Nanobody mutants against a bacterial HIT-like protein

Target, HIT-like protein: MSSIFTKIINGEIPSYKIYENEKVYAFLDIHPATRGHTLVVPKIEVDYFADVPADYATALMTAAQTISKALDQATGCKRTQLIIAGRDVPHTHIHLIPSENIGDIRTSDTLTFSDEEMEDIQEKIIAFL

Starting nanobody (numbered sequentially, not by an antibody scheme): EVQLVESGGGLVQPGGSLTLSCAASGFTFSDYTMAWYRQAPGKKRELVAYISPKGKTKYMKSVKGRFTISRDNAKNSVYLQMNSLRAEDTAVYYCAAWHWRNGDLYWGQGTLVTVSS

Computed backbone of the complex, before any changes:
């Protein structure tokens, strides 16, 4: 059974897409910790980050750097924070969380944004990529 | 066994209204995102609307303001109220369910909506 992120990559489940290349897909978290909270995932289904092949791990981190700069500009945050936790979905994902404070990385304390608000931040992020 | 059973499809005149219903069983309904997709002849299946466990909704642009998705967790049911129907809304409508953590994606068998004068 493929992961929910594989279904998103394949277009079976909708997403607010931010970035895509041959190895990486990135999209807005629909249960964001902060406005612009983005997930960066490999296009291969590997649960544990430590098991990700080196070429995919490199592609993930390179994409995370590019997207973090766009997030900083789109949100005006002090710094985008990066976390790999892996507790919810058995598919490696990097959280990129535009943050004012270190505690903003708490993915259990989520916000709700309308579809219009999500599309607005999506478009702003893409403009800085 | 997971089942999603749609009902409420039929023939309706342009400008008319229909309510689609989907009764779900075999999973913890309140934990799942529920959605309606549609597929017109010769087209790819496309998202119409979804509603999250917490009630967040998303609509495709062409139906926003005309269609309303809702859920009733006590009845394990999701609904699509379709108003101001147009010929281009003609399609087979599918109920779908997915869980953010489990990776499951379930589909109903579909119900036909025909909008024609």
């Amino acid at each position: 059974m493929s992961s929910i992120f594989t279904k998103i990559i394949n277009g079976e489940i909708p997403s607010y897409k931010i970035y895509e290349n041959e190895k990486v897909y990135a999209f807005l978290d629909i249960h964001p910790a902060t406005r612009g909270h983005t997930l960066v995932v490999p296009k291969i289904e590997v649960d544990y980050f430590a098991d990700v092949p080196a070429d995919y791990a490199t592609a993930l981190m390179t994409a995370a750097q590019t997207i973090s700069k766009a997030l900083d500009q789109a949100t005006g945050c002090k710094r985008t924070q990066l976390i790999i936790a892996g507790r919810d979905v058995p598919h490696t994902h990097i959280h990129l969380i535009p943050s004012e404070n270190i505690g903003d990385i708490r993915t259990s304390d989520t916000l709700t944004f309308s579809d219009e608000e999500m599309e607005d931040i999506q478009e702003k992020i893409i403009a800085f990529l | 066994e997971v089942q999603l059973v749609e009902s409420g499809g039929g023939l309706v005149q342009p400008g008319g209204s229909l309510t689609l219903s989907c009764a779900a069983s075999g999973f913890t309904f309140s934990d799942y995102t529920m959605a309606w997709y549609r597929q017109a002849p010769g087209k790819k299946r496309e998202l119409v609307a979804y509603i999250s466990p917490k009630g967040k909704t998303k609509y495709m642009k062409s139906v926003k303001g005309r269609f309303t998705i809702s859920r009733d967790n006590a009845k394990n049911s999701v609904y699509l109220q379709m108003n101001s129907l147009r010929a281009e809304d003609t399609a087979v409508y599918y109920c779908a369910a997915w869980h953010w953590r489990n990776g499951d994606l379930y589909w109903g068998q579909g119900t036909l909506v025909t909008v024609s004068s």

All structures and outcomes are computed rather than measured, with each mutant ranked by how a structure prediction model rates its interface.

1. The starting nanobody is the first template. The mutation is tyrosine 50 to asparagine, in CDR2, where the tyrosine rests against target Pro14. The mutant ranks far worse. The model cannot place it confidently on the target. Aromatic rings pair well with proline, and a short polar amide probably cannot supply that surface.

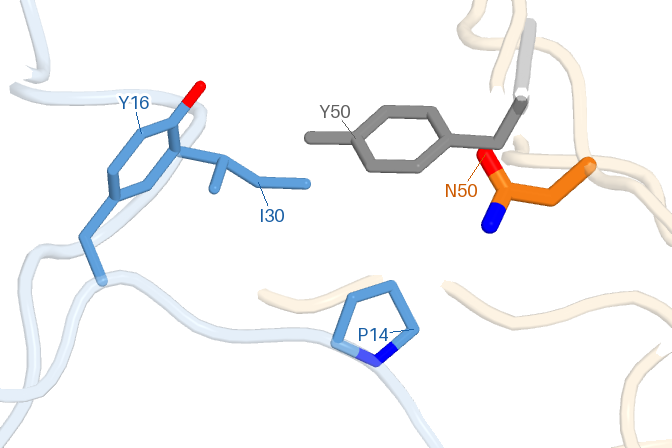
Tyrosine 50 to asparagine, with the old side chain gray, the new one orange, and target Pro14, Tyr16 and Ile30 blue. Only one of the repeated predictions is pictured each time, with dashes for its possible hydrogen bonds; the text goes by what most predictions agree on, which may be fewer bonds.

2. Lysine 58 to arginine in CDR2 comes with arginine 101 to tyrosine in CDR3. Lys58 lies against target Tyr16 and Asp115, forming a salt bridge with the latter, while Arg101 forms one with target Asp88. This mutant ranks better and becomes the template. Arg58 keeps the lysine's contacts, and Tyr101 still meets Asp88, without the charge pairing. Arginine's flat, charged end may suit a site with both a ring and an acid, but the gain cannot be assigned to either mutation.

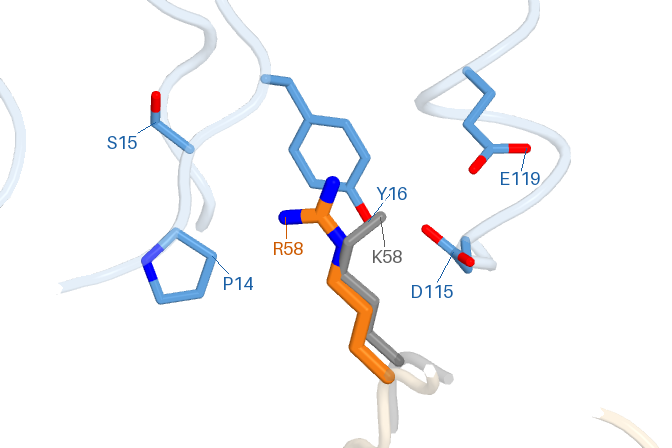
Lysine 58 to arginine, with target Pro14, Ser15, Tyr16, Asp115 and Glu119.

3. The mutations are tyrosine 59 to asparagine in CDR2 and tyrosine 101 to isoleucine. Tyr59 only grazes target Asp115, and Tyr101 lies against target Asp88. The pair ranks worse than the template. Each new residue keeps its predecessor's contact, so the contacts do not explain the drop.

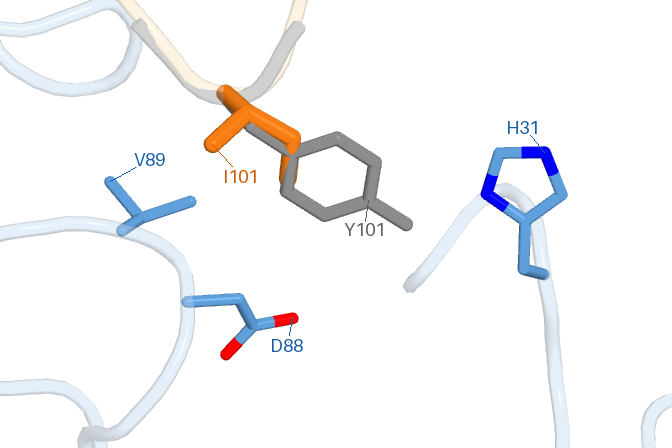
Tyrosine 101 to isoleucine, with target His31, Asp88 and Val89.

4. Leucine 105 to glycine removes a CDR3 side chain that sits against target Lys7 and Glu12. The ranking is far worse, and no reliable complex emerges. Leucine probably covers the nonpolar stems of these charged residues, whereas glycine would leave them bare and could loosen the loop.

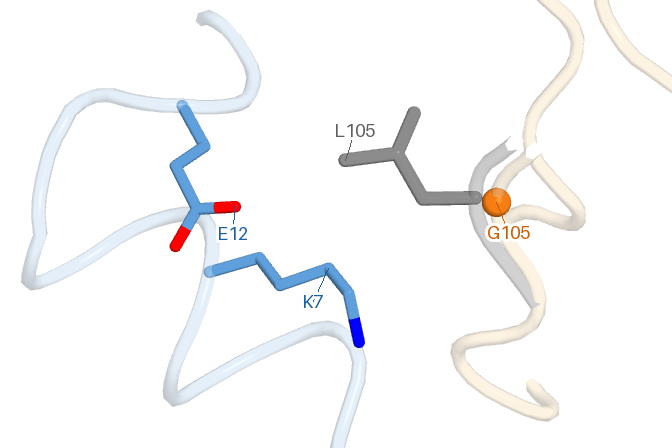
Leucine 105 to glycine, overlaid on the template's pose, with target Lys7 and Glu12.

5. Lysine 56 to arginine in CDR2 is paired with tryptophan 98 to tyrosine in CDR3. Lys56 hydrogen bonds to the backbone of target Phe113, and Trp98 covers target Ile4, Ile13 and Pro14. The mutant ranks far worse, with its placement left uncertain. A smaller, more polar ring may cover that hydrophobic patch poorly, though the arginine could also contribute.

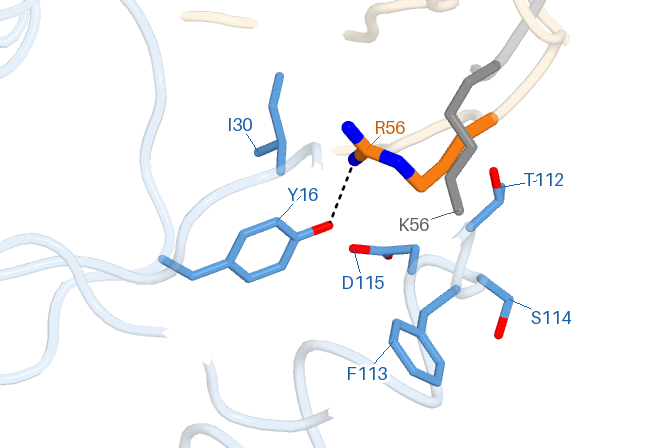
Lysine 56 to arginine, with target residues including Tyr16, Phe113 and Asp115.

6. Leucine 105 to glutamine changes the binder residue lying against target Lys7 and Glu12. It ranks far worse than the template. The model finds no convincing arrangement for the two proteins. Glutamine is close to leucine in size, which suggests that this position needs nonpolar character despite its charged neighbours.

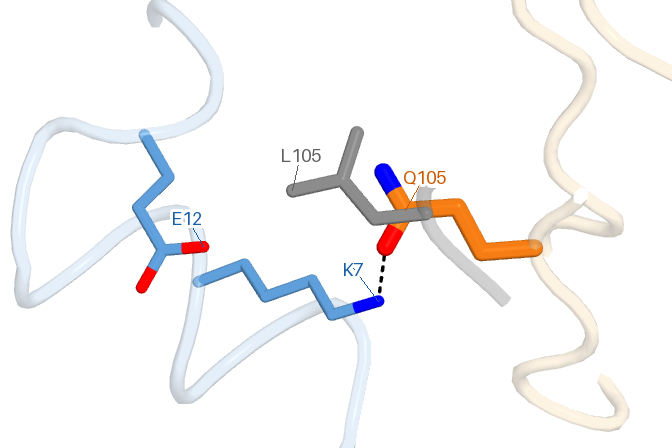
Leucine 105 to glutamine, with target Lys7 and Glu12.

7. Lysine 54 to glutamate reverses the charge of a CDR2 residue that has no consistent contact with the target. The mutant ranks better and is carried forward as the template. Glu54 brushes target His31. An acid may be more welcome than a lysine near a histidine, but so light a contact makes this explanation tentative.

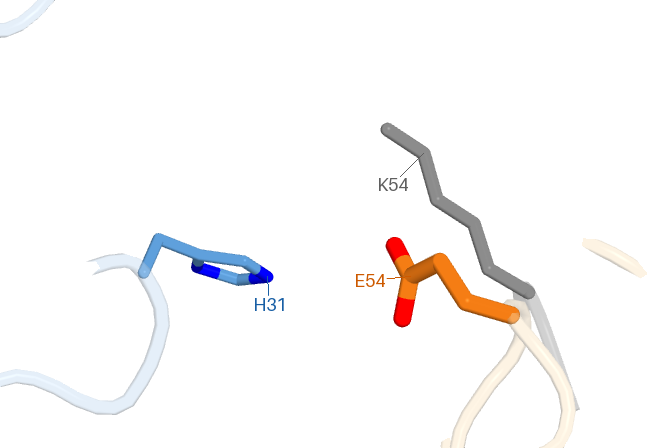
Lysine 54 to glutamate, with target His31.

8. Tyrosine 50 to glycine takes away the binder ring that rests on target Pro14. The result ranks far worse, and the model has no confidence in where it sits. Together with the asparagine mutant, this suggests that the ring's packing against the proline is an important part of the interface.

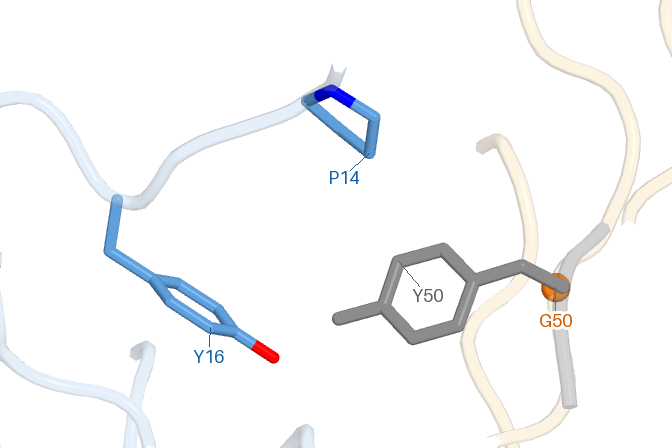
Tyrosine 50 to glycine, with target Pro14 and Tyr16.

9. Leucine 105 to tryptophan enlarges the binder side chain that meets target Lys7 and Glu12. This mutant ranks far worse and yields no dependable pose. Hydrophobicity alone seems insufficient. Read alongside glycine and glutamine, the result points to a need for both leucine's moderate size and its nonpolar surface.

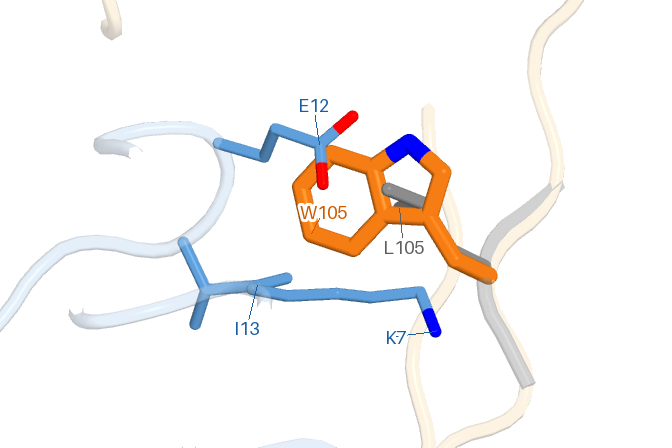
Leucine 105 to tryptophan, overlaid on the template's pose, with target Lys7, Glu12 and Ile13.

10. The mutation is tyrosine 101 to serine. In the current template, Tyr101 lies against target Asp88 and also hydrogen bonds to target His31. The ranking is essentially unchanged, and the template keeps its tyrosine. Ser101 only skims target Asp88, Val89 and Pro90, and binder Trp100 loses contact with target Phe5. The ring at 101 and its hydrogen bond appear dispensable.

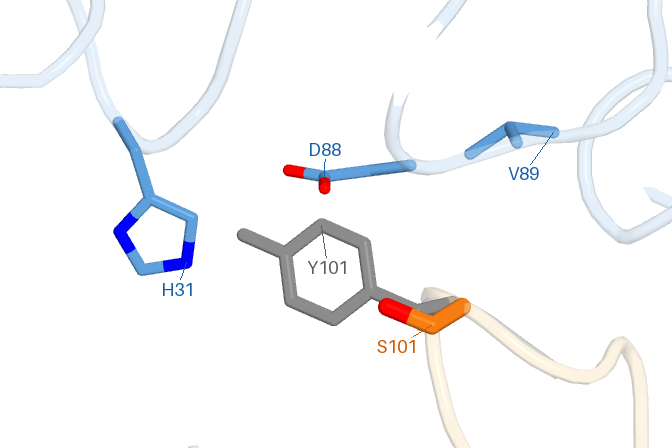
Tyrosine 101 to serine, with target His31, Asp88 and Val89.

11. Arginine 58 to asparagine is combined with tyrosine 101 to aspartate. Arg58 contacts target Tyr16, forms a salt bridge with target Asp115 and, in this template, hydrogen bonds to the backbone of target Ser15. Tyr101 meets target His31 and Asp88. The combination ranks far worse and cannot be placed with confidence. Asparagine cannot form the salt bridge, and aspartate would bring a negative charge near Asp88, so either or both may be responsible.

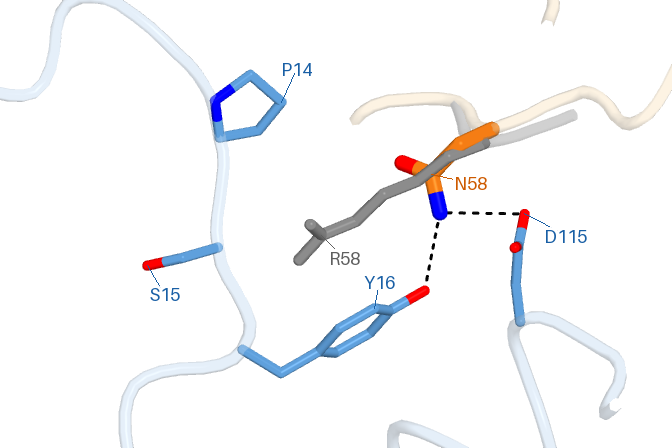
Arginine 58 to asparagine, with target Pro14, Ser15, Tyr16 and Asp115.

12. Glycine 103 to glutamate adds a side chain where the CDR3 backbone hydrogen bonds to target Lys7. The mutant ranks far worse. Although glutamate could in principle pair with the lysine, no credible complex is predicted. The loop may need a backbone shape that favors glycine, or there may be no room for the side chain.

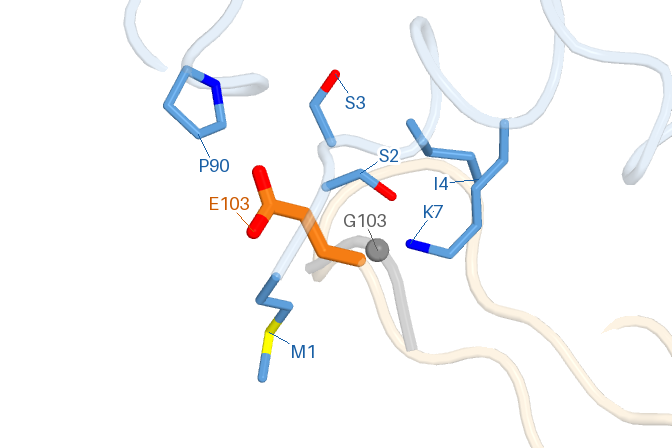
Glycine 103 to glutamate, with target residues including Met1, Ile4, Lys7 and Pro90.

13. Two CDR3 neighbours change: tryptophan 98 to methionine and histidine 99 to phenylalanine. Trp98 covers target Ile4, Ile13 and Pro14, while His99 makes only marginal contact with Ile4. Together they rank far worse, leaving the pose unresolved. Flexible methionine probably cannot replace a broad, rigid ring, but its effect is not separated from the phenylalanine's.

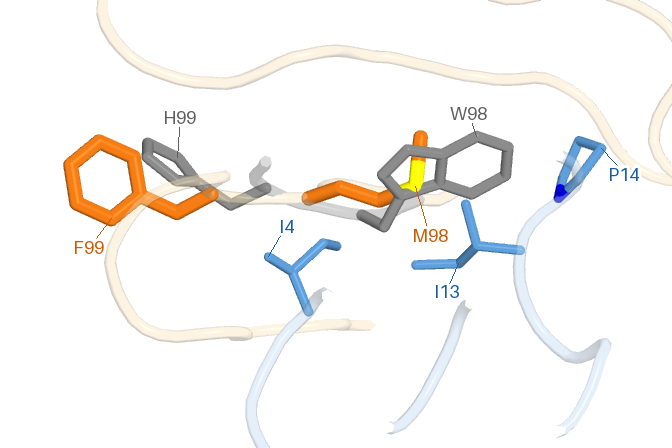
Tryptophan 98 to methionine and histidine 99 to phenylalanine, with target Ile4, Ile13 and Pro14.

14. Tryptophan 98 to isoleucine alters only the binder residue covering target Ile4, Ile13 and Pro14. It ranks far worse, with no trustworthy placement. Here the loss belongs to position 98 alone. Isoleucine is hydrophobic too, so the patch likely calls for tryptophan's breadth and flat shape.

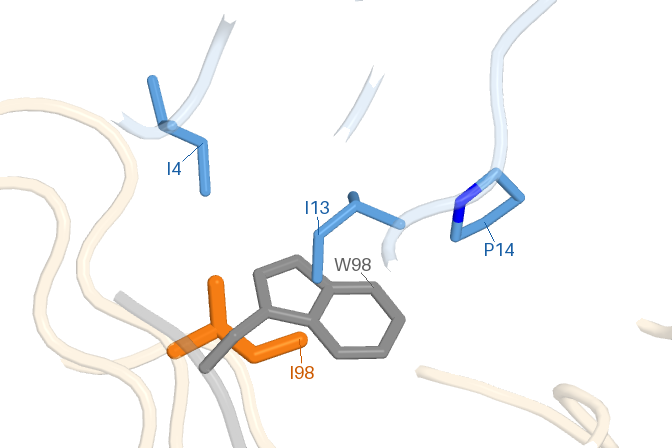
Tryptophan 98 to isoleucine, with target Ile4, Ile13 and Pro14.

15. Tryptophan 98 to phenylalanine comes with leucine 105 to serine. Trp98 sits on target Ile4, Ile13 and Pro14, and Leu105 on target Lys7 and Glu12. The ranking is far worse, and the predicted complex is unreliable. Both mutations reduce nonpolar surface, a plausible cause given earlier results. Whether phenylalanine alone would be tolerated stays open.

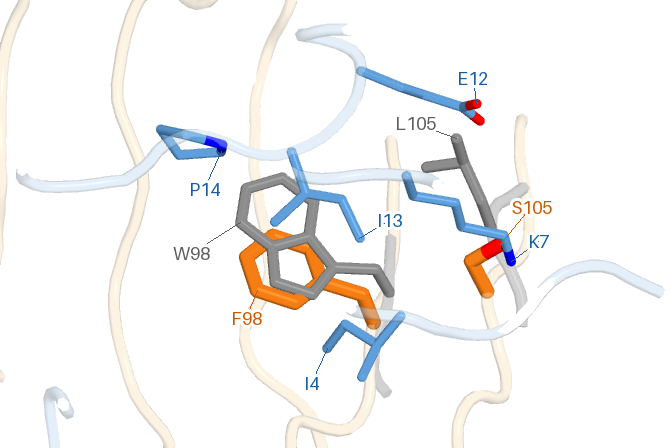
Tryptophan 98 to phenylalanine and leucine 105 to serine, with target Ile4, Lys7, Glu12, Ile13 and Pro14.

16. Histidine 99 to isoleucine replaces a binder residue that just reaches target Ile4. The mutant ranks worse. Ile99 keeps that faint contact, but others shift. Binder Trp100 leaves target Phe5 and Ile8 for Ile13, and binder Tyr101 gains contact with Phe5 and a hydrogen bond to the backbone of target Ile30. Binder Lys64 loses its salt bridge to target Glu119. His99 may therefore matter mainly by positioning CDR3.

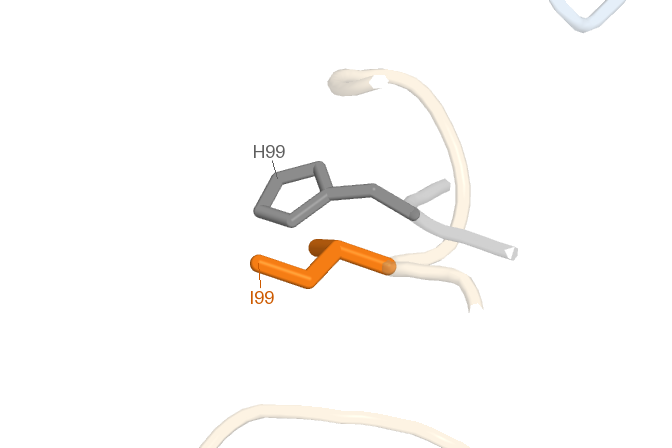
Histidine 99 to isoleucine, with no target residue close enough to draw.

17. Asparagine 102 to threonine changes a CDR3 residue that has no persistent partner on the target. This one ranks better and becomes the template. Thr102 makes glancing contact with target Met1, too little to explain the gain. Its branched side chain might help steady the loop.

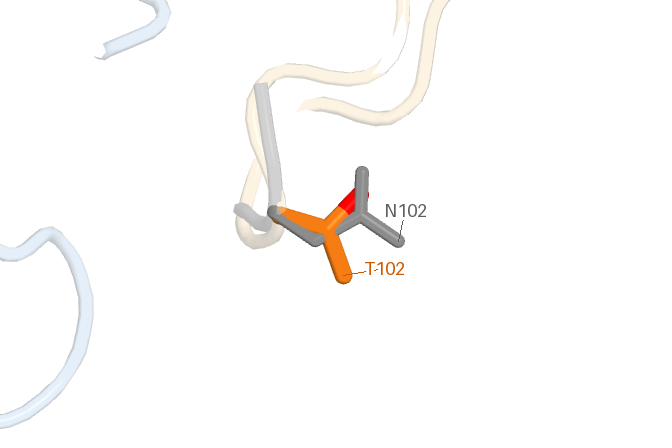
Asparagine 102 to threonine, with no target residue near enough to show.

18. The mutation is tyrosine 101 to proline, at a binder position that in this template rests against target Asp88. The mutant ranks far worse. Pro101 hardly reaches Asp88, and binder Trp98 loses its contact with target Ile4. Since serine was tolerated here, the likely cause is proline's constraint on the backbone, which could displace other CDR3 residues.

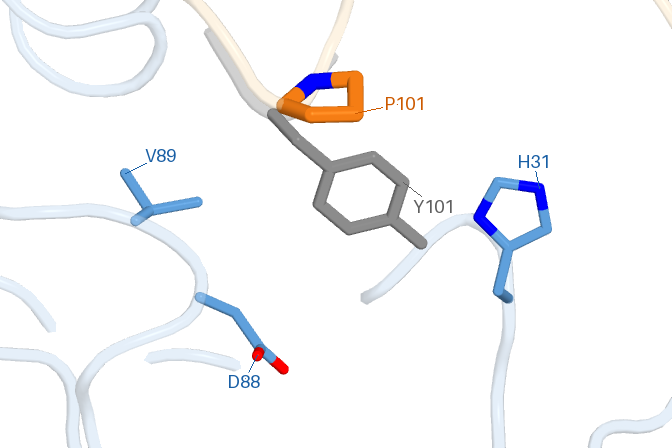
Tyrosine 101 to proline, with target His31, Asp88 and Val89.

The best design is mutant 17, which carries lysine 54 to glutamate, lysine 58 to arginine, arginine 101 to tyrosine and asparagine 102 to threonine. It ranks far better than the starting nanobody, and its interface is predicted with moderate confidence.

Final nanobody: EVQLVESGGGLVQPGGSLTLSCAASGFTFSDYTMAWYRQAPGKKRELVAYISPEGKTRYMKSVKGRFTISRDNAKNSVYLQMNSLRAEDTAVYYCAAWHWYTGDLYWGQGTLVTVSS

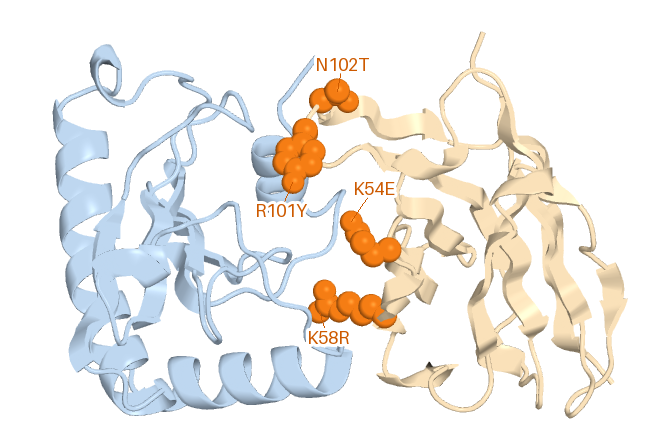
The whole final complex, with the target pale blue, the binder pale orange and side chains that differ from the start as orange spheres.

The predictions favor a binder that covers the nonpolar surface near the target's N-terminus with well-fitted side chains. That means a broad tryptophan at 98 over target Ile4, Ile13 and Pro14, a tyrosine ring at 50 on target Pro14, and a medium-sized leucine at 105 against target Lys7, Glu12 and Ile13. Glycine is favored at 103, where the binder's backbone meets target Lys7. Binder Trp100 spans target Ile4, Phe5, Ile8, Ile30 and His31, while framework Tyr37 and Leu47 meet the target's Glu12 backbone and Pro14, respectively, though none of these three is tested by mutation.

Around target Asp115 and Glu119, the favored design presents positive charge through Arg58 and Lys64, with its Lys56 bonding to the backbone of target Phe113. At the rim, the predictions prefer binder Glu54 and Thr102 to the starting residues and accept either tyrosine or serine at 101. They disfavor losing the rings at 50 or 98, a much smaller, larger or polar residue at 105, and mutations likely to reshape CDR3, such as isoleucine at 99, proline at 101 or glutamate at 103.